Side-chain swaps in a minibinder against a DtxR-type protein

The starting design was a 91-residue minibinder that laid its first and third helices against the target, an HTH DtxR-type domain-containing protein from Propionispora sp. 2/2-37. All structures were predicted, and each effect came from comparing modelled interfaces rather than from measurement.

Target sequence: MLSPSLEDYLEEIYRFTANRHVVRVTDISHKLGVSLPSVTKAMGKLRTGGYITYQKYGMIDLTDKGRQMGCYLVERNTLLQDFLRTLCANCDVAAEAEAMEHYLSQATIVSIRRFMVFIQENPDVYRRFLEYVPAVRQS

Starting binder: RPMTPAERRLDRLVDRFVELRDRALDLLDEGGDPEEIRRLIRQMRRAYRAMKRAFREHGDEISPGMREYFEDSIMEAAIAIIVIREMLRER

Computed backbone of the complex, before any changes:
Amino acid sequence: MLSPSLEDYLEEIYRFTANRHVVRVTDISHKLGVSLPSVTKAMGKLRTGGYITYQKYGMIDLTDKGRQMGCYLVERNTLLQDFLRTLCANCDVAAEAEAMEHYLSQATIVSIRRFMVFIQENPDVYRRFLEYVPAVRQS
Amino acid sequence: RPMTPAERRLDRLVDRFVELRDRALDLLDEGGDPEEIRRLIRQMRRAYRAMKRAFREHGDEISPGMREYFEDSIMEAAIAIIVIREMLRER
Repeated sequence: MLSPSLEDYLEEIYRFTANRHVVRVTDISHKLGVSLPSVTKAMGKLRTGGYITYQKYGMIDLTDKGRQMGCYLVERNTLLQDFLRTLCANCDVAAEAEAMEHYLSQATIVSIRRFMVFIQENPDVYRRFLEYVPAVRQS
Repeated sequence: RPMTPAERRLDRLVDRFVELRDRALDLLDEGGDPEEIRRLIRQMRRAYRAMKRAFREHGDEISPGMREYFEDSIMEAAIAIIVIREMLRER
């Protein structure tokens, strides 16, 4: 089980490899604005967990396990951003997705995905949601 | 293009360092004997110093393309030693 910090590193490694097979420790440090010792420690943990190969010359490559998890992490982030946009939340969507994603169960992610498909397939229902104005409660 | 003798020596030292680093990381994960980890750290330091010496003394035999790789490897070796010592202390 990966900590939130390790999930963020693995997600970024996956994004780096989208058009390359290998990424360097220094690329990660520069992109994330995190010290090289912190990155080195995280890479050691990801290597031991079987998510990456930590090669010579600071080269990082994803294992099959690492690619599968990285893909899931990126898809989860995208799904949560889309969900927040669909709710018309007046918020920084990227920041809020990032803040909550590490703490949602897989069951919750599956349910959100199902909801999003339902809304996409039922634009009349979504329009009614967008037009809905709740009655003001008098207390 | 075949490596020069200096490049081959440095590449073997980098390979040795990576082997030692990975053994130390594995032992840290398994809760291994701290004395064995300290022994690996000493071997890592010896490999690191040998890398620095070889780079300094034979740098003119290293192609410009390979220089960056070896400079990065030396820097990363120093960092890995520090990180592994810290991880051991935190146990």

On the binder's first helix, Asp11 and Asp15 formed salt bridges with target Lys56, Arg21 hydrogen-bonded to the backbone of target Tyr54, and Asp22 and Asp26 paired with target Arg47. On its third helix, Tyr69 and Phe70 rested against the target's loop residue Tyr57, while Met75, Ile79, Val83 and Met87 covered a helical patch made of target Leu36, Pro37, Thr40 and Lys41.

The first design combined D29E, M75I and E90R, and was predicted to be very harmful. The model could not place it reliably, leaving no new contacts to inspect. Binder Glu90 had paired with target Lys41, so arginine there may have been repelled, but the other swaps could also have contributed.

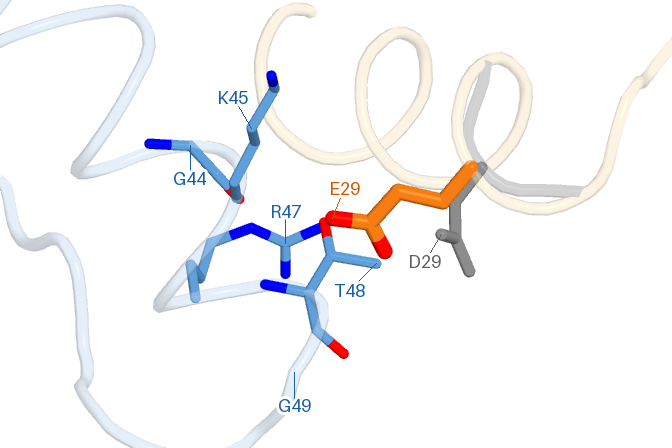
D29E overlaid on the earlier pose near target Arg47 and Thr48, with the old side chain gray, the new one orange and target residues blue. Dashes in these pictures mark polar contacts in a single prediction; the text counts only contacts that most of the models share.

With Y69D, computed binding went up. Binder Tyr69 had leaned on target Tyr57; aspartate kept that contact and added a salt bridge to target Arg24, which let go of binder Asp72. Binder Phe70 also eased off Tyr57, and Met87 reached target Lys45. Position 69 may be the better place from which to offer Arg24 a negative charge. This design became the running best.

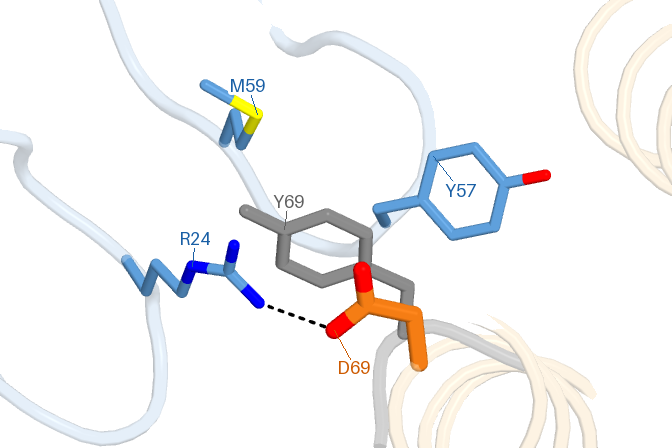
Y69D beside target Arg24, Tyr57 and Met59.

R21K, made on that background, was expected to hurt badly. Lysine kept the positive charge and still lay against target Tyr54, but the hydrogen bond to that residue's backbone disappeared. Arginine's longer reach and branched tip probably suited this target strand in a way that charge alone could not.

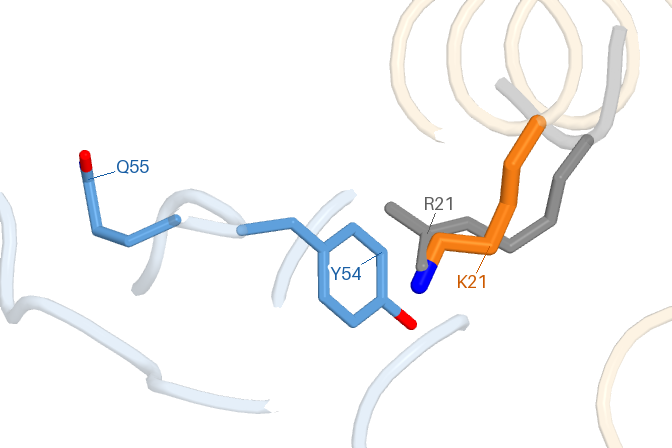
R21K beside target Tyr54 and Gln55.

A design with D22N, F70I and M87I greatly underperformed in silico. Binder Asn22 touched target Arg47 without a salt bridge, Ile87 kept target Lys41 but lost Lys45, and position 70 stayed marginal. Binder Glu90 also lost its pairing with Lys41. No one swap could be blamed.

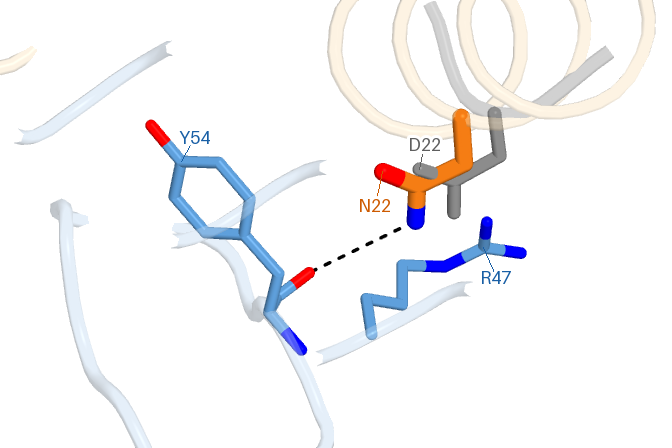
D22N beside target Arg47 and Tyr54.

Together, D15G, D22S and E76D sent computed binding sharply down. Each shortened an acidic side chain, and the binder lost the salt bridges from position 15 to target Lys56 and from 22 to target Arg47, along with the bond from 76 to the backbone of target Gly58. Glycine may also have loosened the first helix.

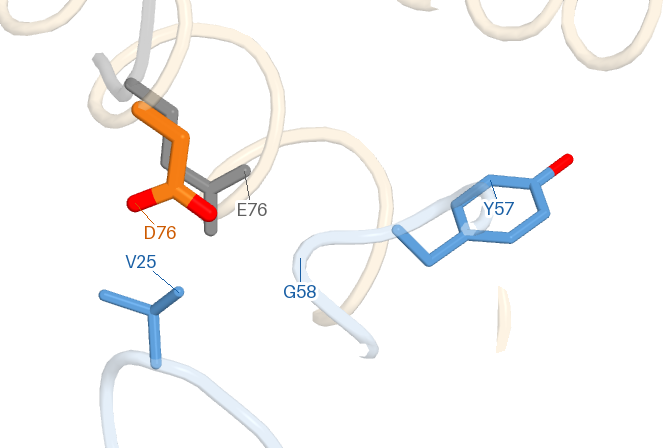
E76D near target Val25, Tyr57 and Gly58.

I82Y was predicted to be harmless but offered no gain, and was not kept. Binder Ile82 had made no lasting contact, whereas tyrosine reached target Pro37. Aromatic rings often sit well against proline, but this extra contact apparently added little.

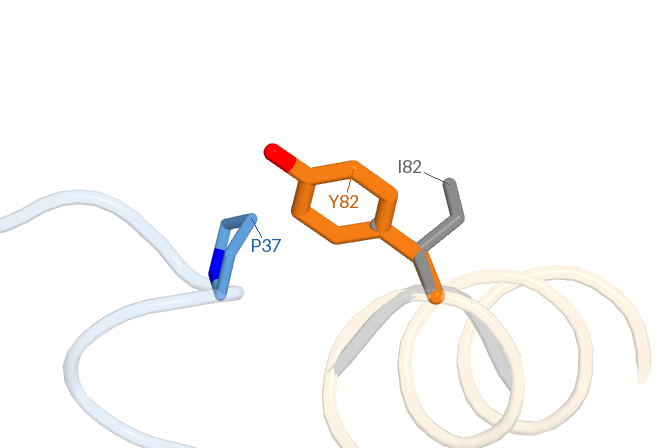
I82Y beside target Pro37.

D22N alone left computed binding about level, and the running best stood. Asparagine gave up the salt bridge to target Arg47 but stayed against it, perhaps sufficient because binder Asp26 still supplied a charge. The earlier loss with D22N, F70I and M87I therefore probably arose from the other swaps or the combination.

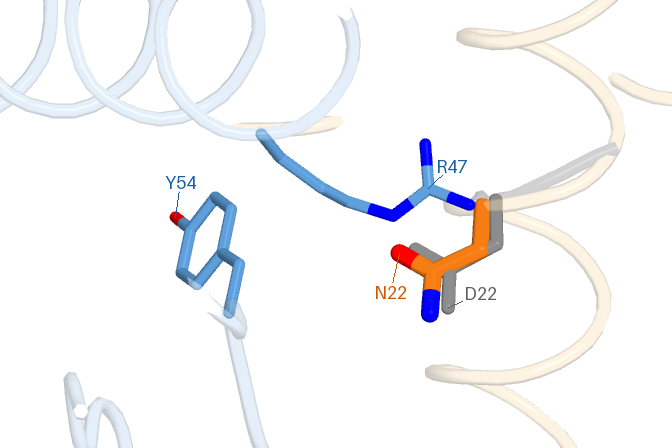
D22N with target Arg47 and Tyr54.

The design carrying S73N, E76L and E90A was less likely to bind, by the model. Binder Asn73 gained a hydrogen bond to the backbone of target Tyr57. However, Leu76 traded the bond to target Gly58 for contact with target Leu36, and Ala90 could not pair with target Lys41. The gains apparently did not cover the losses.

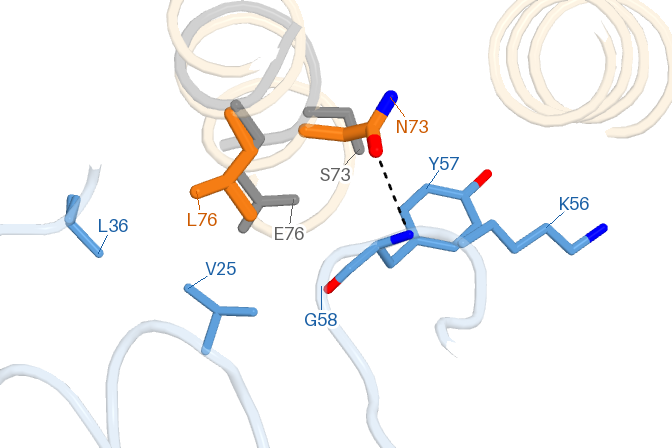
E76L and S73N near target Leu36, Tyr57 and Gly58.

V14I, D26Q and E76F were predicted to be very harmful as a set. Binder Ile14 kept valine's partners and Phe76 lay against target Val25 and Gly58, without glutamate's hydrogen bond. The binder shifted, and neither Gln26 nor Asp22 held target Arg47. The bulky ring or the missing charge might have driven that movement.

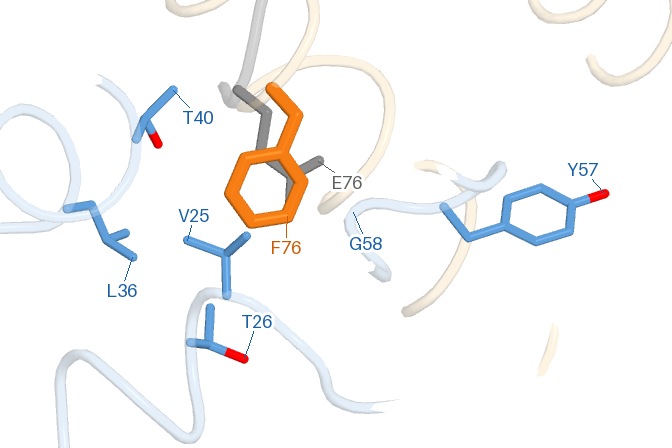
E76F among target Val25, Thr26, Leu36 and Gly58.

Combining D11A, S73T and M87I lowered computed binding steeply. No dependable arrangement emerged, so contacts could not explain the result. Binder Asp11 had engaged target Lys56 and Tyr57 through polar interactions that alanine's side chain cannot make, which made it one suspect.

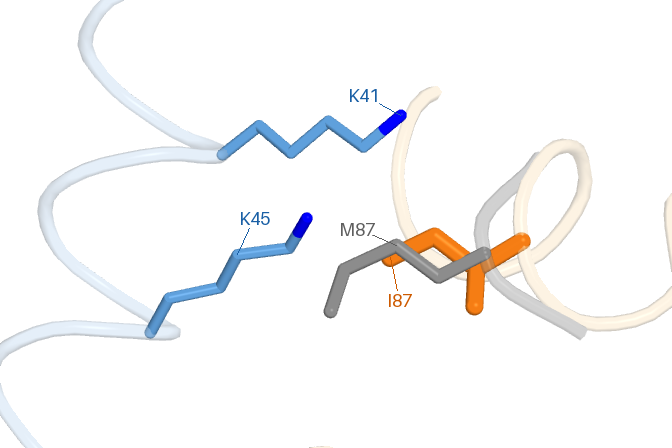
M87I overlaid on the earlier pose, near target Lys41 and Lys45.

A design with L10I, D69N and E76P was expected to hurt severely. Binder Ile10 only grazed target Tyr57, and Asn69 reduced the salt bridge with target Arg24 to a hydrogen bond. Pro76 found new neighbours but lost the bond to target Gly58, and proline may have distorted the third helix. Binder Arg21 also lost its bond to the target backbone.

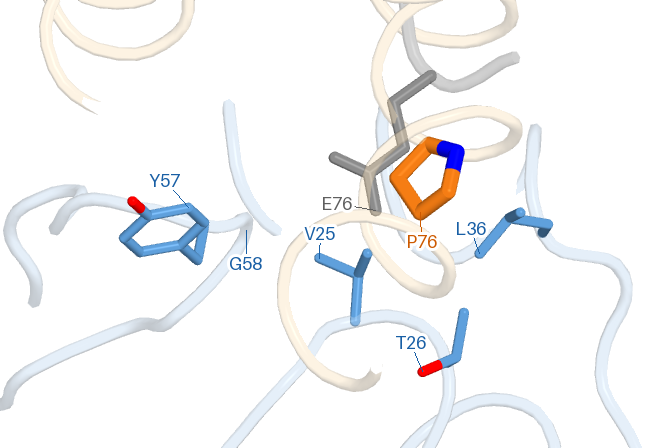
E76P near target Val25, Thr26 and Leu36.

With V14A, D22N and L25F, the design outperformed the running best in silico. Binder Ala14 still touched target Lys56 and Tyr57, and Asn22 replaced the salt bridge to target Arg47 with a hydrogen bond from its own backbone. Phe25, like leucine, sat on target Gly44. Glycine leaves room on a helix surface that a broad ring might cover better, though no design tested that swap alone. All three swaps were carried forward alongside Y69D.

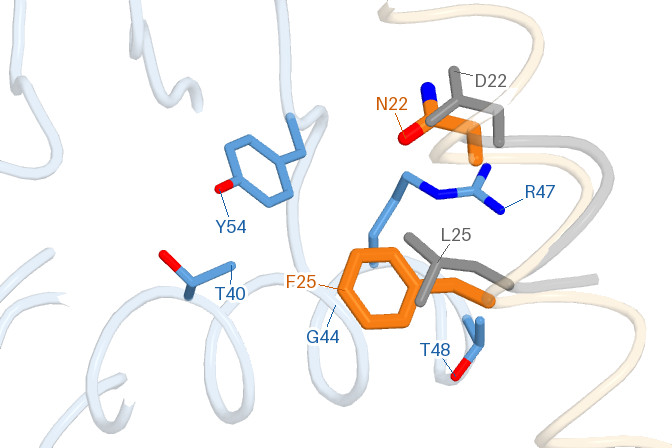
L25F and D22N near target Gly44, Arg47 and Tyr54.

Adding D15A, V18L and N22L made binding far less likely, by the model. Binder Ala15 released target Lys56, and Leu18 moved from target Gln55 and Lys56 to Tyr54, which Leu22 also touched. Binder Arg21 and Glu76 lost their bonds to the target backbone. Greasy contacts seemed a poor substitute for this polar network.

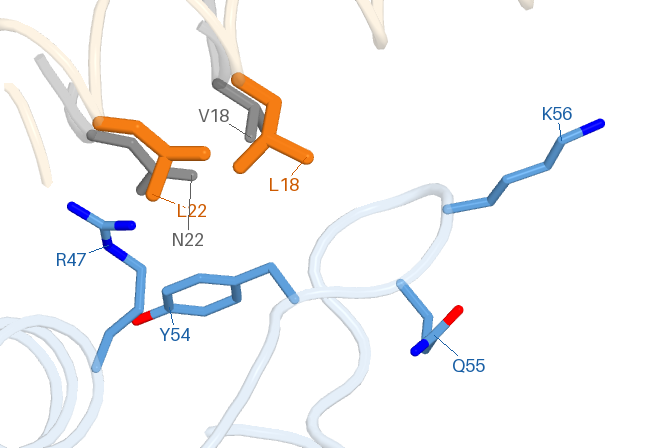
N22L and V18L near target Arg47, Tyr54, Gln55 and Lys56.

The reversal N22D was predicted to be neutral and was not adopted. Aspartate restored the salt bridge to target Arg47 while keeping the backbone hydrogen bond. As with the opposite swap, charge at binder position 22 appeared to be optional.

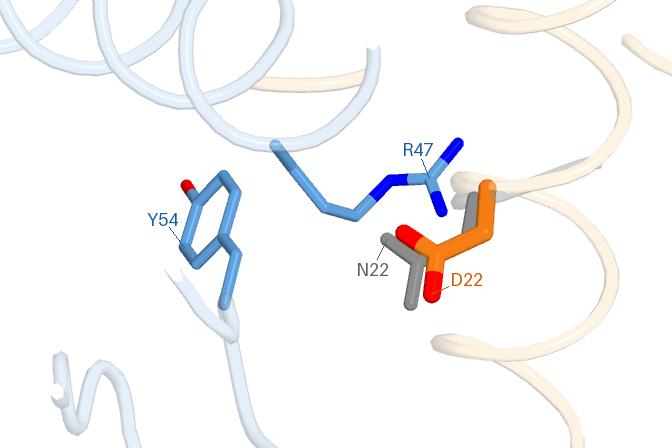
N22D beside target Arg47 and Tyr54.

D11E, R21Y and M87H together drove computed binding far down. The model found no trustworthy placement, so the cause stayed uncertain. The set did remove binder Arg21, whose bond to target Tyr54 even lysine had failed to preserve.

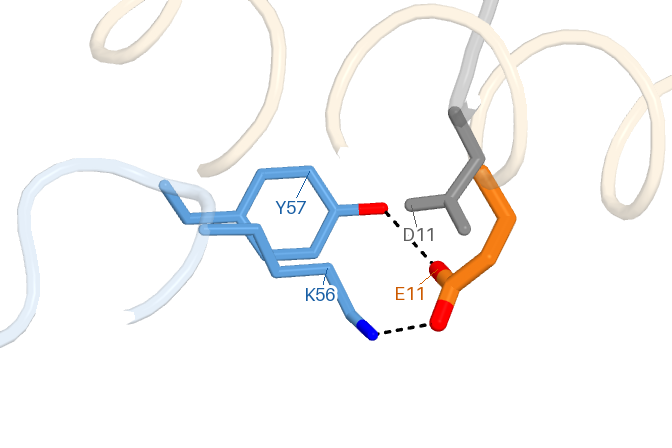
D11E beside target Lys56 and Tyr57.

The design with F25H, D26S and M75I underperformed heavily in silico. Binder His25 left target Gly44 for Arg47 and Tyr54, Ser26 offered Arg47 a hydrogen bond in place of a salt bridge, and Ile75 nearly lost target Leu36. Binder Arg21 again lost its bond to the target backbone, suggesting that the new contacts came at the expense of better ones.

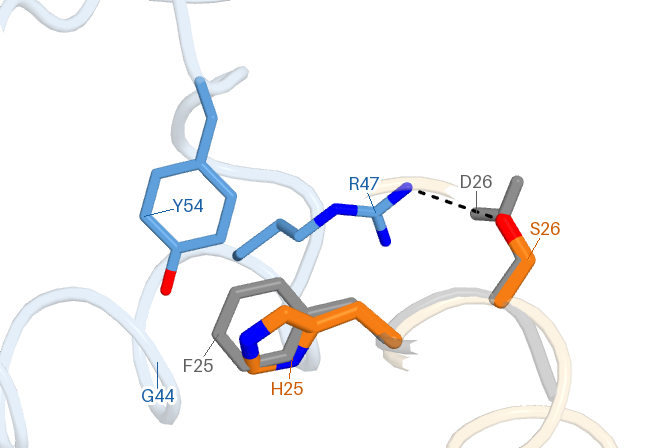
F25H and D26S near target Gly44, Arg47 and Tyr54, with the old binder overlaid on the new pose.

D11V, D15E and F70H were jointly predicted to be very harmful. Binder Val11 touched target Lys56 and Tyr57 without polar bonds, and Glu15 only brushed Lys56 despite keeping its charge. Binder His70 settled against Tyr57, but that apparently could not make up for the lysine's lost acidic partners.

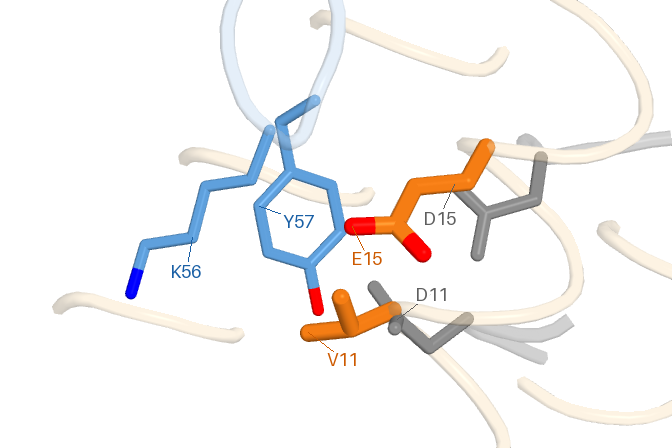
D11V and D15E beside target Lys56 and Tyr57.

D11G on its own was expected to hurt greatly. The salt bridge to target Lys56 and the hydrogen bond to target Tyr57 vanished, and binder Asp15 lost Lys56 as well. Asp11 therefore seemed to organize this end of the interface, although glycine's flexibility may have added to the damage.

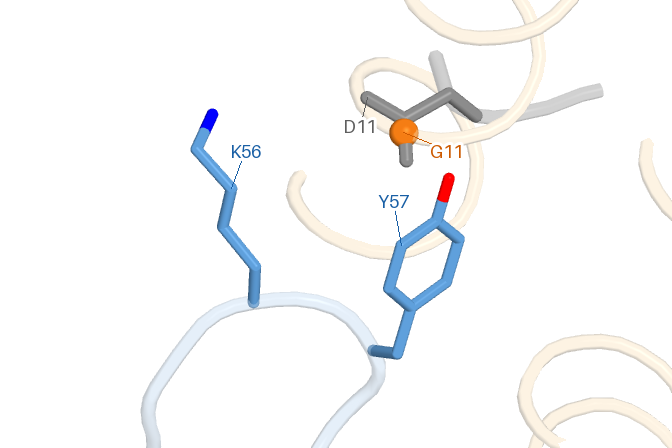
D11G beside target Lys56 and Tyr57.

A design combining V18H, D69G and V83D was much less likely to bind, by the model. It could not be positioned with confidence, so any explanation was tentative. It removed the acid facing target Arg24 and put polar groups where the binder's valines had fitted against the target, Val18 on Gln55 and Lys56, and Val83 on Pro37, Thr40 and Lys41.

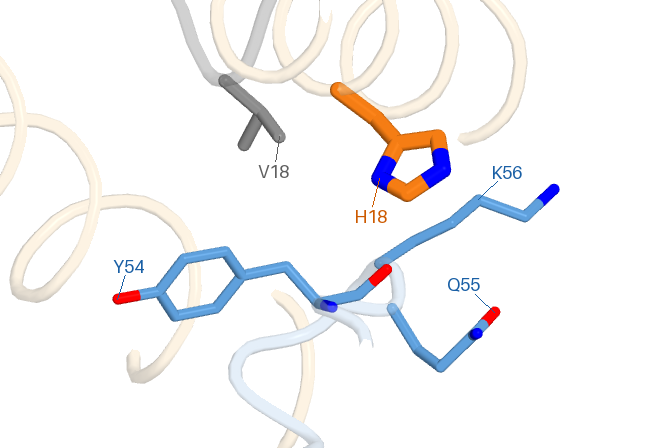
V18H near target Tyr54, Gln55 and Lys56.

The best design overall carried V14A, D22N, L25F and Y69D. It outperformed the start in silico, and its interface was predicted with confidence.

Final binder: RPMTPAERRLDRLADRFVELRNRAFDLLDEGGDPEEIRRLIRQMRRAYRAMKRAFREHGDEISPGMREDFEDSIMEAAIAIIVIREMLRER

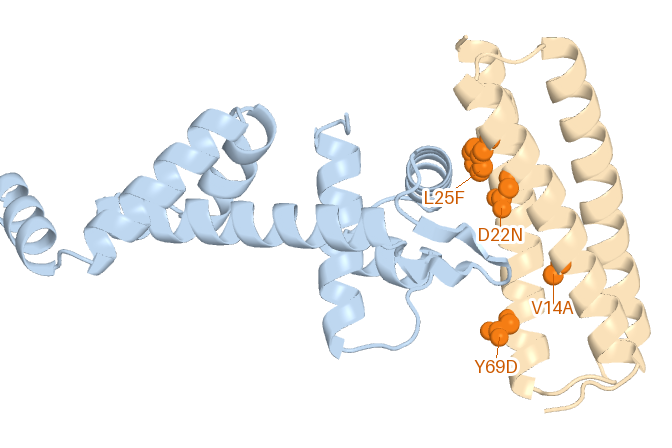
The final complex, with the target pale blue, the binder pale orange and the side chains changed from the start as orange spheres.

Against this target, the predictions favored well-placed polar groups on the binder's first helix. Single swaps supported aspartate at 11, facing target Lys56 and Tyr57, and arginine at 21, reaching the backbone of target Tyr54. On the third helix, they supported aspartate at 69, facing target Arg24. Evidence for the binder's other acids came only from combined swaps, but pointed toward keeping Asp15 for target Lys56, Asp26 for Arg47, Glu76 for the Gly58 backbone and Glu90 for Lys41.

The favored design also kept nonpolar side chains against the target's helical surface, with Phe25 over target Gly44 and Met75, Ile79, Val83 and Met87 along the patch from target Leu36 to Lys41. Binder position 22 accepted aspartate or asparagine, and 82 accepted isoleucine or tyrosine. The predictions argued against lysine at 21, against glycine or proline in the contacting helices, and against trading the polar bonds to target Lys56 or the target backbone for extra nonpolar contact.